# Nanobody substitutions against an Aurantimonas DUF2019 protein

The target is a DUF2019 domain-containing protein from Aurantimonas.

Target sequence: MTLVSEKNLGGMAVDELLAAYVALCLRQFDANEVEDSRRYNATFPIVMAIETELESRAGDQRRALMGLFDHPNIQVRPQAARACRSVAPVAAAALLEEIRASQRFPQAADAGMWLRGARRDAAKRKH

Starting nanobody, numbered sequentially: QVQLAETGGGLVQPGGARTLSCAASESIDSLELMGWYRQAPGKPRELVAEIDKDGETEYGDSLKGRFTISRDNAANTVNLQMNNLAPEDTALYYCNAIWGYGGYRDSYWGQGTQVTVSS

Backbone model:
Amino acid sequence: MTLVSEKNLGGMAVDELLAAYVALCLRQFDANEVEDSRRYNATFPIVMAIETELESRAGDQRRALMGLFDHPNIQVRPQAARACRSVAPVAAAALLEEIRASQRFPQAADAGMWLRGARRDAAKRKH
Amino acid sequence: QVQLAETGGGLVQPGGARTLSCAASESIDSLELMGWYRQAPGKPRELVAEIDKDGETEYGDSLKGRFTISRDNAANTVNLQMNNLAPEDTALYYCNAIWGYGGYRDSYWGQGTQVTVSS
């Protein structure tokens, strides 16, 4: 088991950050399978810290998470798409639509929520 | 970490009313979207209602008009008023939220509260 702390992210290569990201998503998947929302929710600060670290790197390395869009696990794909929404909006939205349509829960519900949130944000900017 | 706790479930007679409440462990001012889903036996989980940080709401297609979602920022709760309940409203009701932090949006789920409408 690899434990990732927020303090050590700056020294990690992008591939190491991606591996840590996948491990957190798999922990989320396991938490969902046993309906343990506390364990699921506990991953959020670390997931956010990894995304923040990737964002801070030259060229916004959140785009590297696009490599996870074809990951076999149903929790990894939508989390990566959510994280890539600003750097790859079309590809991210397409993947989230696929997950929403899959009817796999809770991931389909999460994808739907994220898509509706993005549409609300876009609608407000056009005013 | 944010935690969500649902209350207000239980047994209700047909035609009755019930208010579900979802309490957040942190200020809901920072949450992008909060809402309620439900899952009846043998059915997929479906949207019941959601409310964003500006107070704008959306309801599931078949539920509009009977259910009202509202927020109480001072109490850090999001409430679902359910009226004219019928046996088909029997389900496990889940509160969830999307937490935005510096542009992130990830979801949180509660453990759920059971509403049972007797037939």
């Amino acid at each position: 088991m690899t434990l990732v702390s927020e303090k050590n992210l700056g020294g990690m290569a992008v591939d190491e950050l991606l591996a840590a990201y996948v491990a957190l998503c798999l922990r989320q998947f396991d938490a969902n399978e046993v309906e343990d929302s506390r364990r699921y929710n506990a991953t959020f600060p670390i997931v956010m810290a990894i995304e923040t670290e990737l964002e801070s790197r030259a060229g916004d390395q959140r785009r590297a998470l696009m490599g996870l869009f074809d990951h076999p696990n149903i929790q990894v794909r939508p989390q990566a798409a959510r994280a890539c929404r600003s750097v790859a909006p079309v590809a991210a939205a397409a993947l989230l639509e696929e997950i929403r349509a899959s009817q796999r829960f809770p991931q389909a519900a999460d994808a739907g929520m994220w898509l509706r949130g993005a549409r609300r944000d876009a609608a407000k900017r056009k005013h | 970490q944010v935690q969500l706790a649902e209350t207000g479930g239980g047994l209700v007679q047909p035609g009755g009313a019930r208010t579900l409440s979802c309490a957040a462990s942190e200020s809901i001012d920072s949450l992008e979207l909060m809402g309620w889903y439900r899952q009846a036996p043998g059915k997929p989980r479906e949207l019941v209602a959601e409310i964003d940080k500006d107070g704008e709401t959306e309801y599931g297609d078949s539920l509009k008009g009977r259910f009202t979602i509202s927020r109480d920022n001072a109490a850090n709760t999001v409430n679902l008023q359910m009226n004219n309940l019928a046996p088909e409203d029997t389900a496990l009701y889940y509160c969830n939220a999307i937490w935005g932090y510096g542009g992130y949006r990830d979801s949180y789920w509660g453990q759920g509260t059971q509403v049972t409408v007797s037939s």

All structures and outcomes here are computed predictions, not experimental measurements.

## Asp106→Asn

The binder bearing Asp106→Asn in CDR3 is predicted to stick to the target far better than its parent, the starting nanobody. Asp106 forms a salt bridge with target Arg82 and a hydrogen bond with Gln79. Asn instead hydrogen-bonds to Arg82, still resting against Phe44. A neutral amide may be easier to bury beside that ring than a carboxylate. This design becomes the parent.

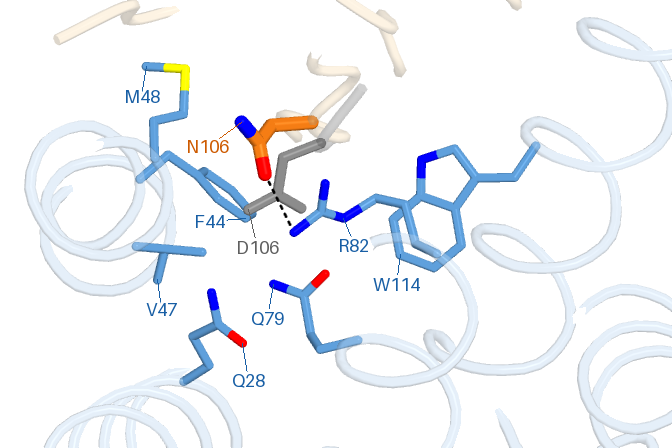
Asp106→Asn near Phe44, Gln79 and Arg82, with the old side chain gray, the new one orange and target residues blue. In every panel, a dashed line is a polar contact in that particular model; a bond that most other predictions lack is treated as absent in the text.

## Glu50→Trp and Ser107→Trp

From what the model says, Glu50→Trp in CDR2 with Ser107→Trp in CDR3 likely diminishes binding greatly. Glu50's salt bridges to target Arg116 and Arg120 disappear, as does Ser107's hydrogen bond to target Asp110. The nanobody sits differently, with Trp50 against target Phe105 and Pro106, and Trp107 against target Glu35 and Ser37. The original arrangement may lack room for both indoles. The parent stays.

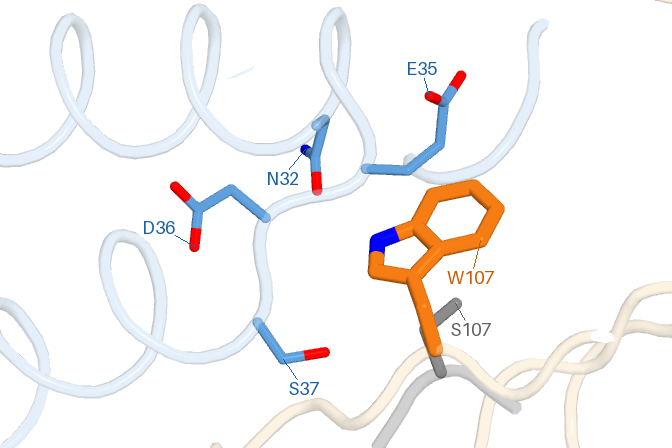
Ser107→Trp near target Glu35 and Ser37, with the old binder overlaid on the new pose.

## Glu56→Ser and Ser107→Val

Glu56→Ser in CDR2 with Ser107→Val: a better predicted binder. Position 56 loses a backbone hydrogen bond and only grazes target Arg120. Position 107 trades its hydrogen bond to target Asp110 for packing against Asp110 and Met113. Valine plausibly suits the nonpolar methionine, though either substitution could be responsible. Both carry forward.

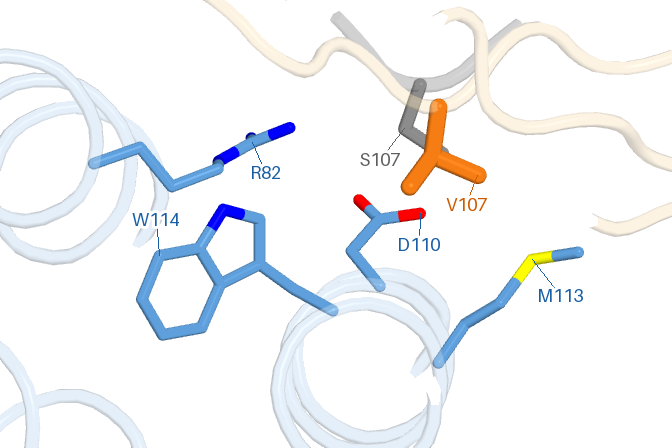
Ser107→Val beside target Asp110, Met113 and Trp114.

## Asn106→Ser

Asn106→Ser probably impairs binding severely, according to the model. Both residues touch target Phe44, but binder Val107 loses contact with target Asp110, and framework contacts with target Glu35 and Arg38 lapse. Serine may be too short to fill the site, which suggests that neutrality alone is insufficient. Asn106 stays.

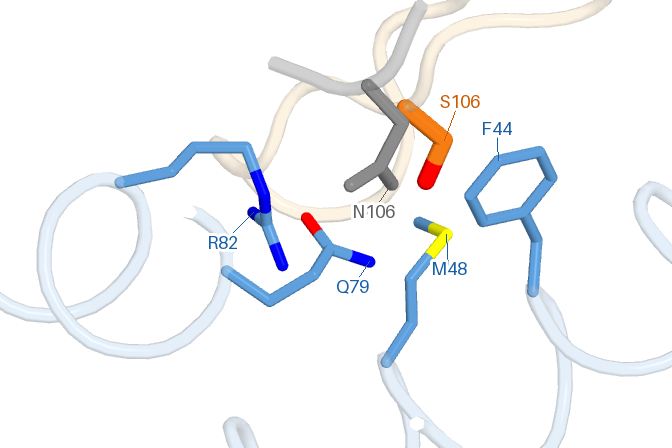
Asn106→Ser near target Phe44, Gln79 and Arg82.

## Arg105→Ala

Following Arg105→Ala in CDR3, the target is expected to be bound less well than by the parent. Arginine lies against target Trp114 and pairs with Asp121, whereas alanine offers only a backbone hydrogen bond to Trp114. The long cationic side chain apparently repays any repulsion from nearby target Arg85, and it is retained.

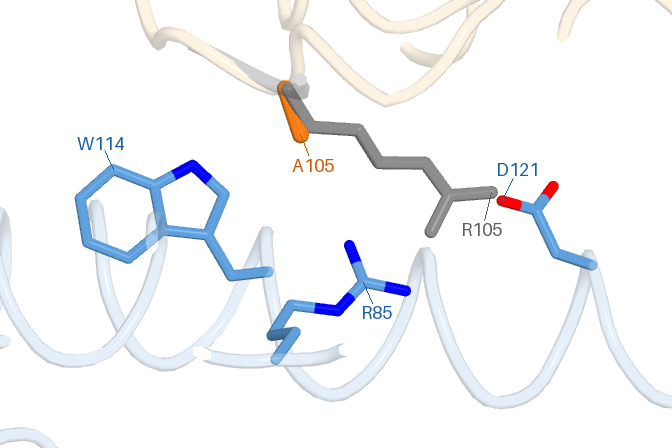
Arg105→Ala among target Arg85, Trp114 and Asp121.

## Met34→Ile and Tyr108→Phe

The binder bearing Met34→Ile in CDR1 and Tyr108→Phe in CDR3 is predicted to hold the target far more weakly than the parent. Position 34 gives up a marginal contact with target Met113, while Phe108 meets target Asn41 and Phe44 just as tyrosine does. Some framework contacts with target Glu35, Ser37 and Arg38 are lost, but the local changes do not explain so large a drop. Neither substitution is kept.

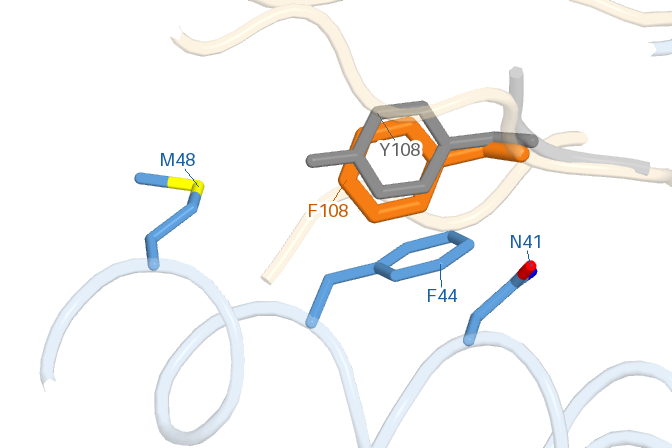
Tyr108→Phe beside target Asn41 and Phe44.

## Asn96→Val and Tyr104→Arg

By the model's account, Asn96→Val with Tyr104→Arg, both in CDR3, likely enhances binding. Tyr104 hydrogen-bonds to target Glu55 and Arg62. Arginine instead runs along target Met48, forms salt bridges with Glu51 and Glu55, and hydrogen-bonds to Thr52, though it lies near positive Arg62. Val96 preserves the contact with target Met113 using a nonpolar side chain. Charge pairing and hydrophobic matching may both contribute, and the pair joins the parent.

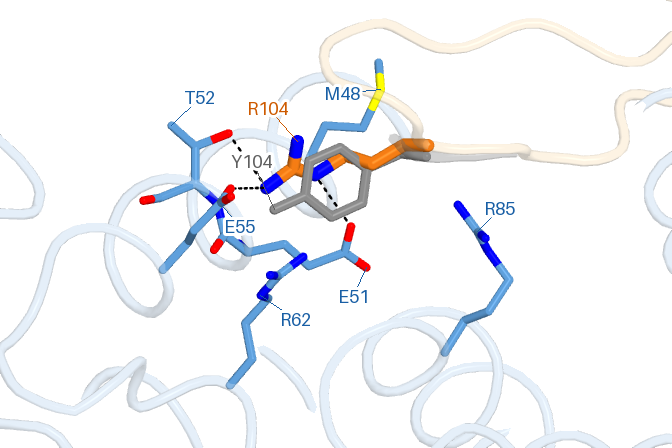
Tyr104→Arg near target Met48, Glu51, Thr52, Glu55 and Arg62.

## Leu33→Tyr

Leu33→Tyr in CDR1: a worse binder in the prediction. Leucine touches target Met113 and Arg120, while tyrosine keeps Arg120 but exchanges Met113 for Gly117. Framework contacts with target Ala109, Met113 and Arg116 also go, so the larger ring may nudge the binder away from this helix. Leu33 stays.

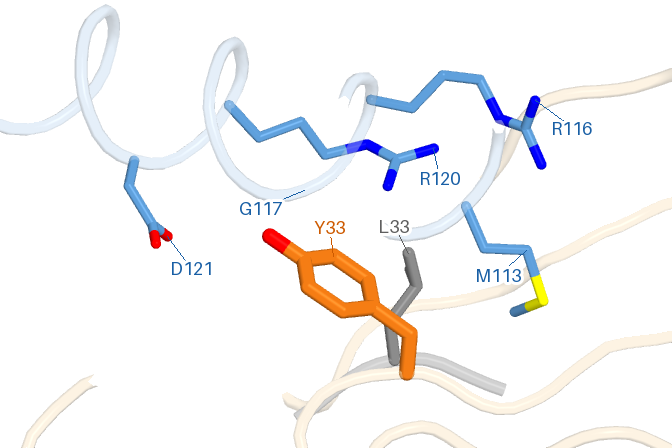
Leu33→Tyr beside target Met113, Gly117 and Arg120.

## Asp54→Ser and Ser56→Tyr

Asp54→Ser with Ser56→Tyr, both in CDR2, probably makes little difference to modelled binding. Target Lys124 loses its salt bridges to binder Asp54 and Asp52, and Tyr56 merely brushes target Arg120, to which serine hydrogen-bonds in the parent. These interactions may be worth little, or a new hydrogen bond from binder Asn106 to target Arg82 may compensate. The parent is unchanged.

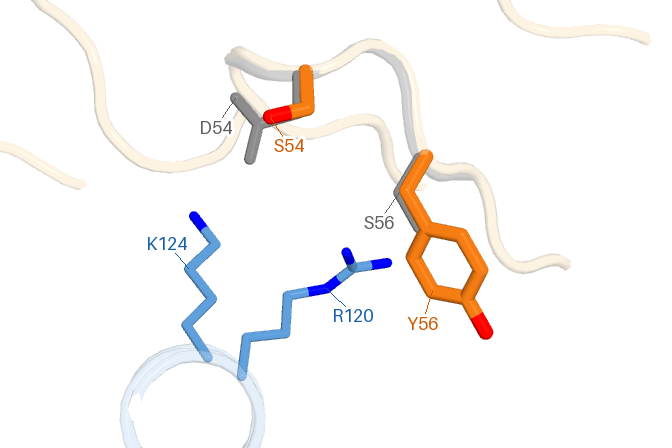
Asp54→Ser and Ser56→Tyr near target Arg120 and Lys124.

## Glu50→Asp and Tyr101→Ser

Following Glu50→Asp in CDR2 and Tyr101→Ser in CDR3, the target is predicted to be bound about as well as by the parent. The shorter acid loses packing against target Arg116 and Arg120 but keeps both salt bridges. Ser101 hardly reaches target Met48, on which the tyrosine rests. Charge seems to matter more than length at position 50, and the ring at 101 looks dispensable. Neither substitution is adopted.

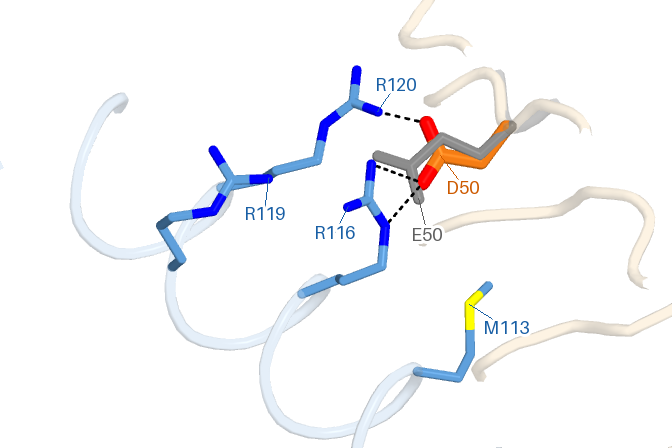
Glu50→Asp facing target Arg116 and Arg120.

## Trp99→Glu

The binder bearing Trp99→Glu in CDR3 is computed to stick far less well than the parent. Tryptophan leans on target Met48, whereas glutamate finds no lasting partner. A carboxylate is a poor match for methionine, and the indole may also support the shape of the loop. Trp99 remains.

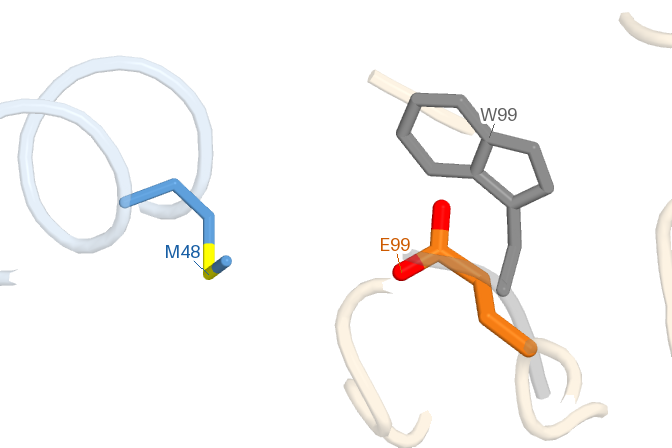
Trp99→Glu beside target Met48.

## Asn106→Gln and Tyr108→Trp

The model suggests that Asn106→Gln with Tyr108→Trp likely diminishes binding. Gln106 keeps target Phe44, reaches Met48 and Arg82, and hydrogen-bonds to Gln79. Trp108 retains tyrosine's contacts with target Asn41 and Phe44. However, binder Gln1 and Gln3 lose contacts on the helix carrying Phe44, perhaps because the added bulk displaces the nanobody's N-terminus. The parent stands.

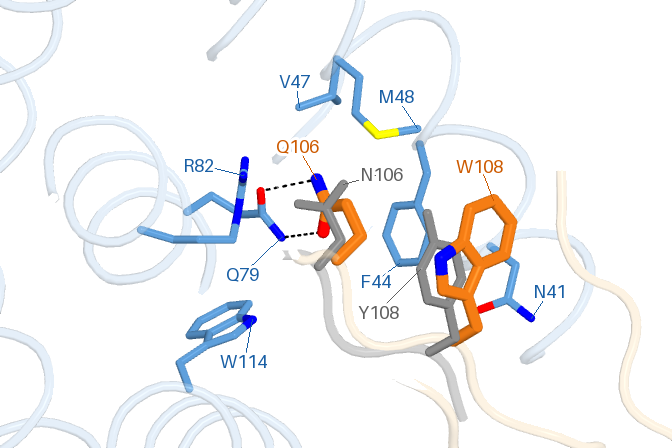
Asn106→Gln and Tyr108→Trp around target Asn41, Phe44, Gln79 and Arg82.

## Leu33→Met and Val107→Tyr

Leu33→Met with Val107→Tyr: a far worse predicted binder. Met33 keeps target Arg120 but loses Met113. Tyr107 retains valine's contacts with target Asp110, Met113 and Trp114, adding Arg82 and a hydrogen bond to the Trp114 backbone. Meanwhile, binder Gln3 loses its hydrogen bonds to target Arg38 and Asn41. Crowding at 107 is plausible, but cannot be separated from the change at 33. Both are dropped.

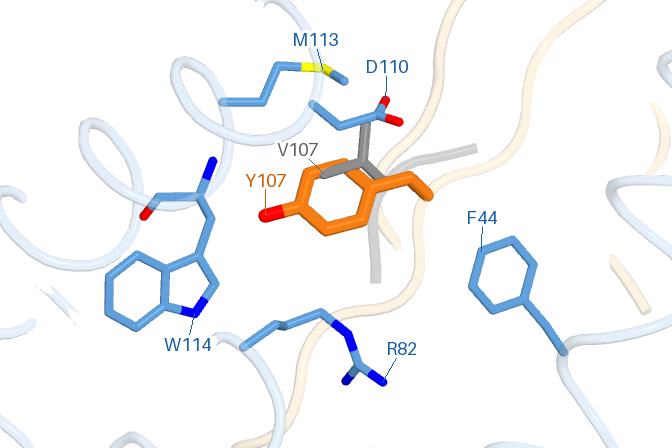
Val107→Tyr among target Arg82, Asp110, Met113 and Trp114.

## Ser56→Asp and Gly100→Ser

Ser56→Asp in CDR2 with Gly100→Ser in CDR3 probably leaves computed binding about the same. Asp56 loses serine's hydrogen bond to target Arg120 and only skims Arg120 and Lys124, despite its complementary charge. Position 100 goes from a faint contact with target Met48 to no stable one. Both positions appear peripheral, and the parent is retained.

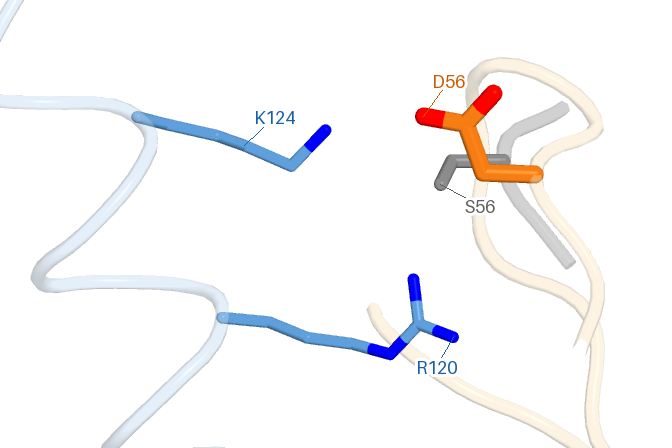
Ser56→Asp near target Arg120 and Lys124.

## Asn106→Asp and Val107→Asn

Following Asn106→Asp and Val107→Asn, the target is expected to be bound far more weakly than by the parent. Asp106 stays against target Phe44 and regains the Arg82 salt bridge. Asn107 keeps valine's neighbours and adds hydrogen bonds to target Asp110 and Trp114, while binder Leu33 loses target Met113 and Arg120. Stripping water from the new polar groups may cost more than their bonds return, consistent with the earlier Asp106→Asn result. Neither is kept.

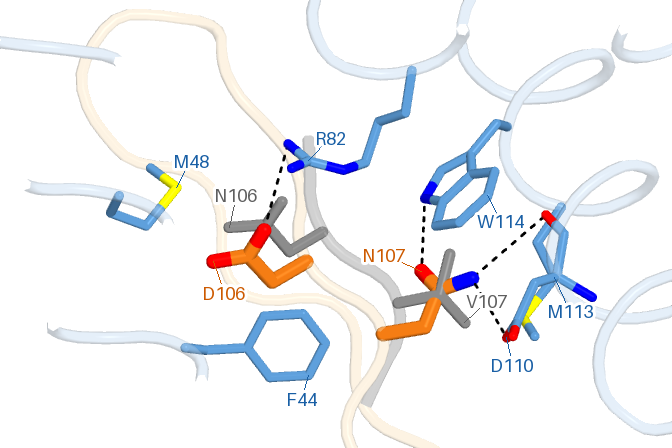
Asn106→Asp and Val107→Asn near target Phe44, Arg82, Asp110 and Trp114.

## The final design

The best design carries Glu56→Ser, Asn96→Val, Tyr104→Arg, Asp106→Asn and Ser107→Val. It is predicted to bind far better than the starting nanobody, through a confidently modelled interface.

Final sequence: QVQLAETGGGLVQPGGARTLSCAASESIDSLELMGWYRQAPGKPRELVAEIDKDGSTEYGDSLKGRFTISRDNAANTVNLQMNNLAPEDTALYYCVAIWGYGGRRNVYWGQGTQVTVSS

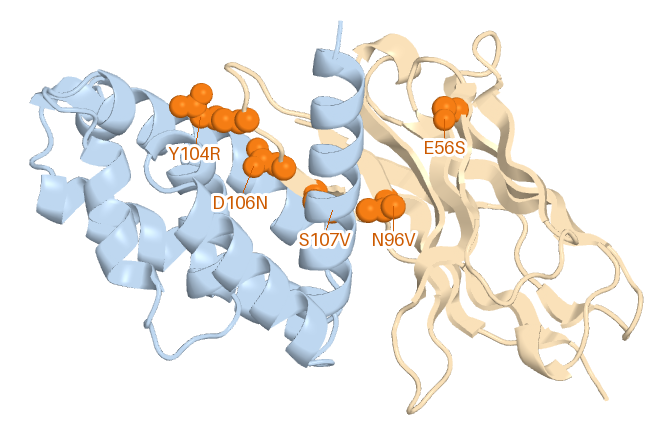
The final complex, with the target pale blue, the binder pale orange and the substituted side chains as orange spheres.

## What the target wants from a binder

The predictions favor a closely fitted CDR3. The clearest evidence, from single substitutions, supports a neutral amide at binder 106 beside target Phe44, tryptophan at 99 against target Met48, and arginine at 105 paired with target Asp121. Paired substitutions suggest arginine at 104 for target Glu51 and Glu55, and compact nonpolar residues at 96 and 107 for target Met113.

Outside CDR3, leucine is preferred to tyrosine at binder 33. The acids at 50, 52 and 58 face target Arg116 and Arg120, with either acid apparently serving at 50. Framework Tyr37, Pro44, Arg45, Trp109 and Gln111 also contact the target, though their preferences are untested. Binder positions 54, 56, 100 and 101 appear tolerant.

The predictions argue against acids at 99 or 106 and serine at 106. With less certainty, because the substitutions come in pairs, they also disfavor large aromatics or asparagine at 107, tryptophan at 50, and replacing Met34 or Tyr108. Extra hydrogen bonds or salt bridges do not by themselves improve predicted binding, so a side chain's size and polarity should also suit its site.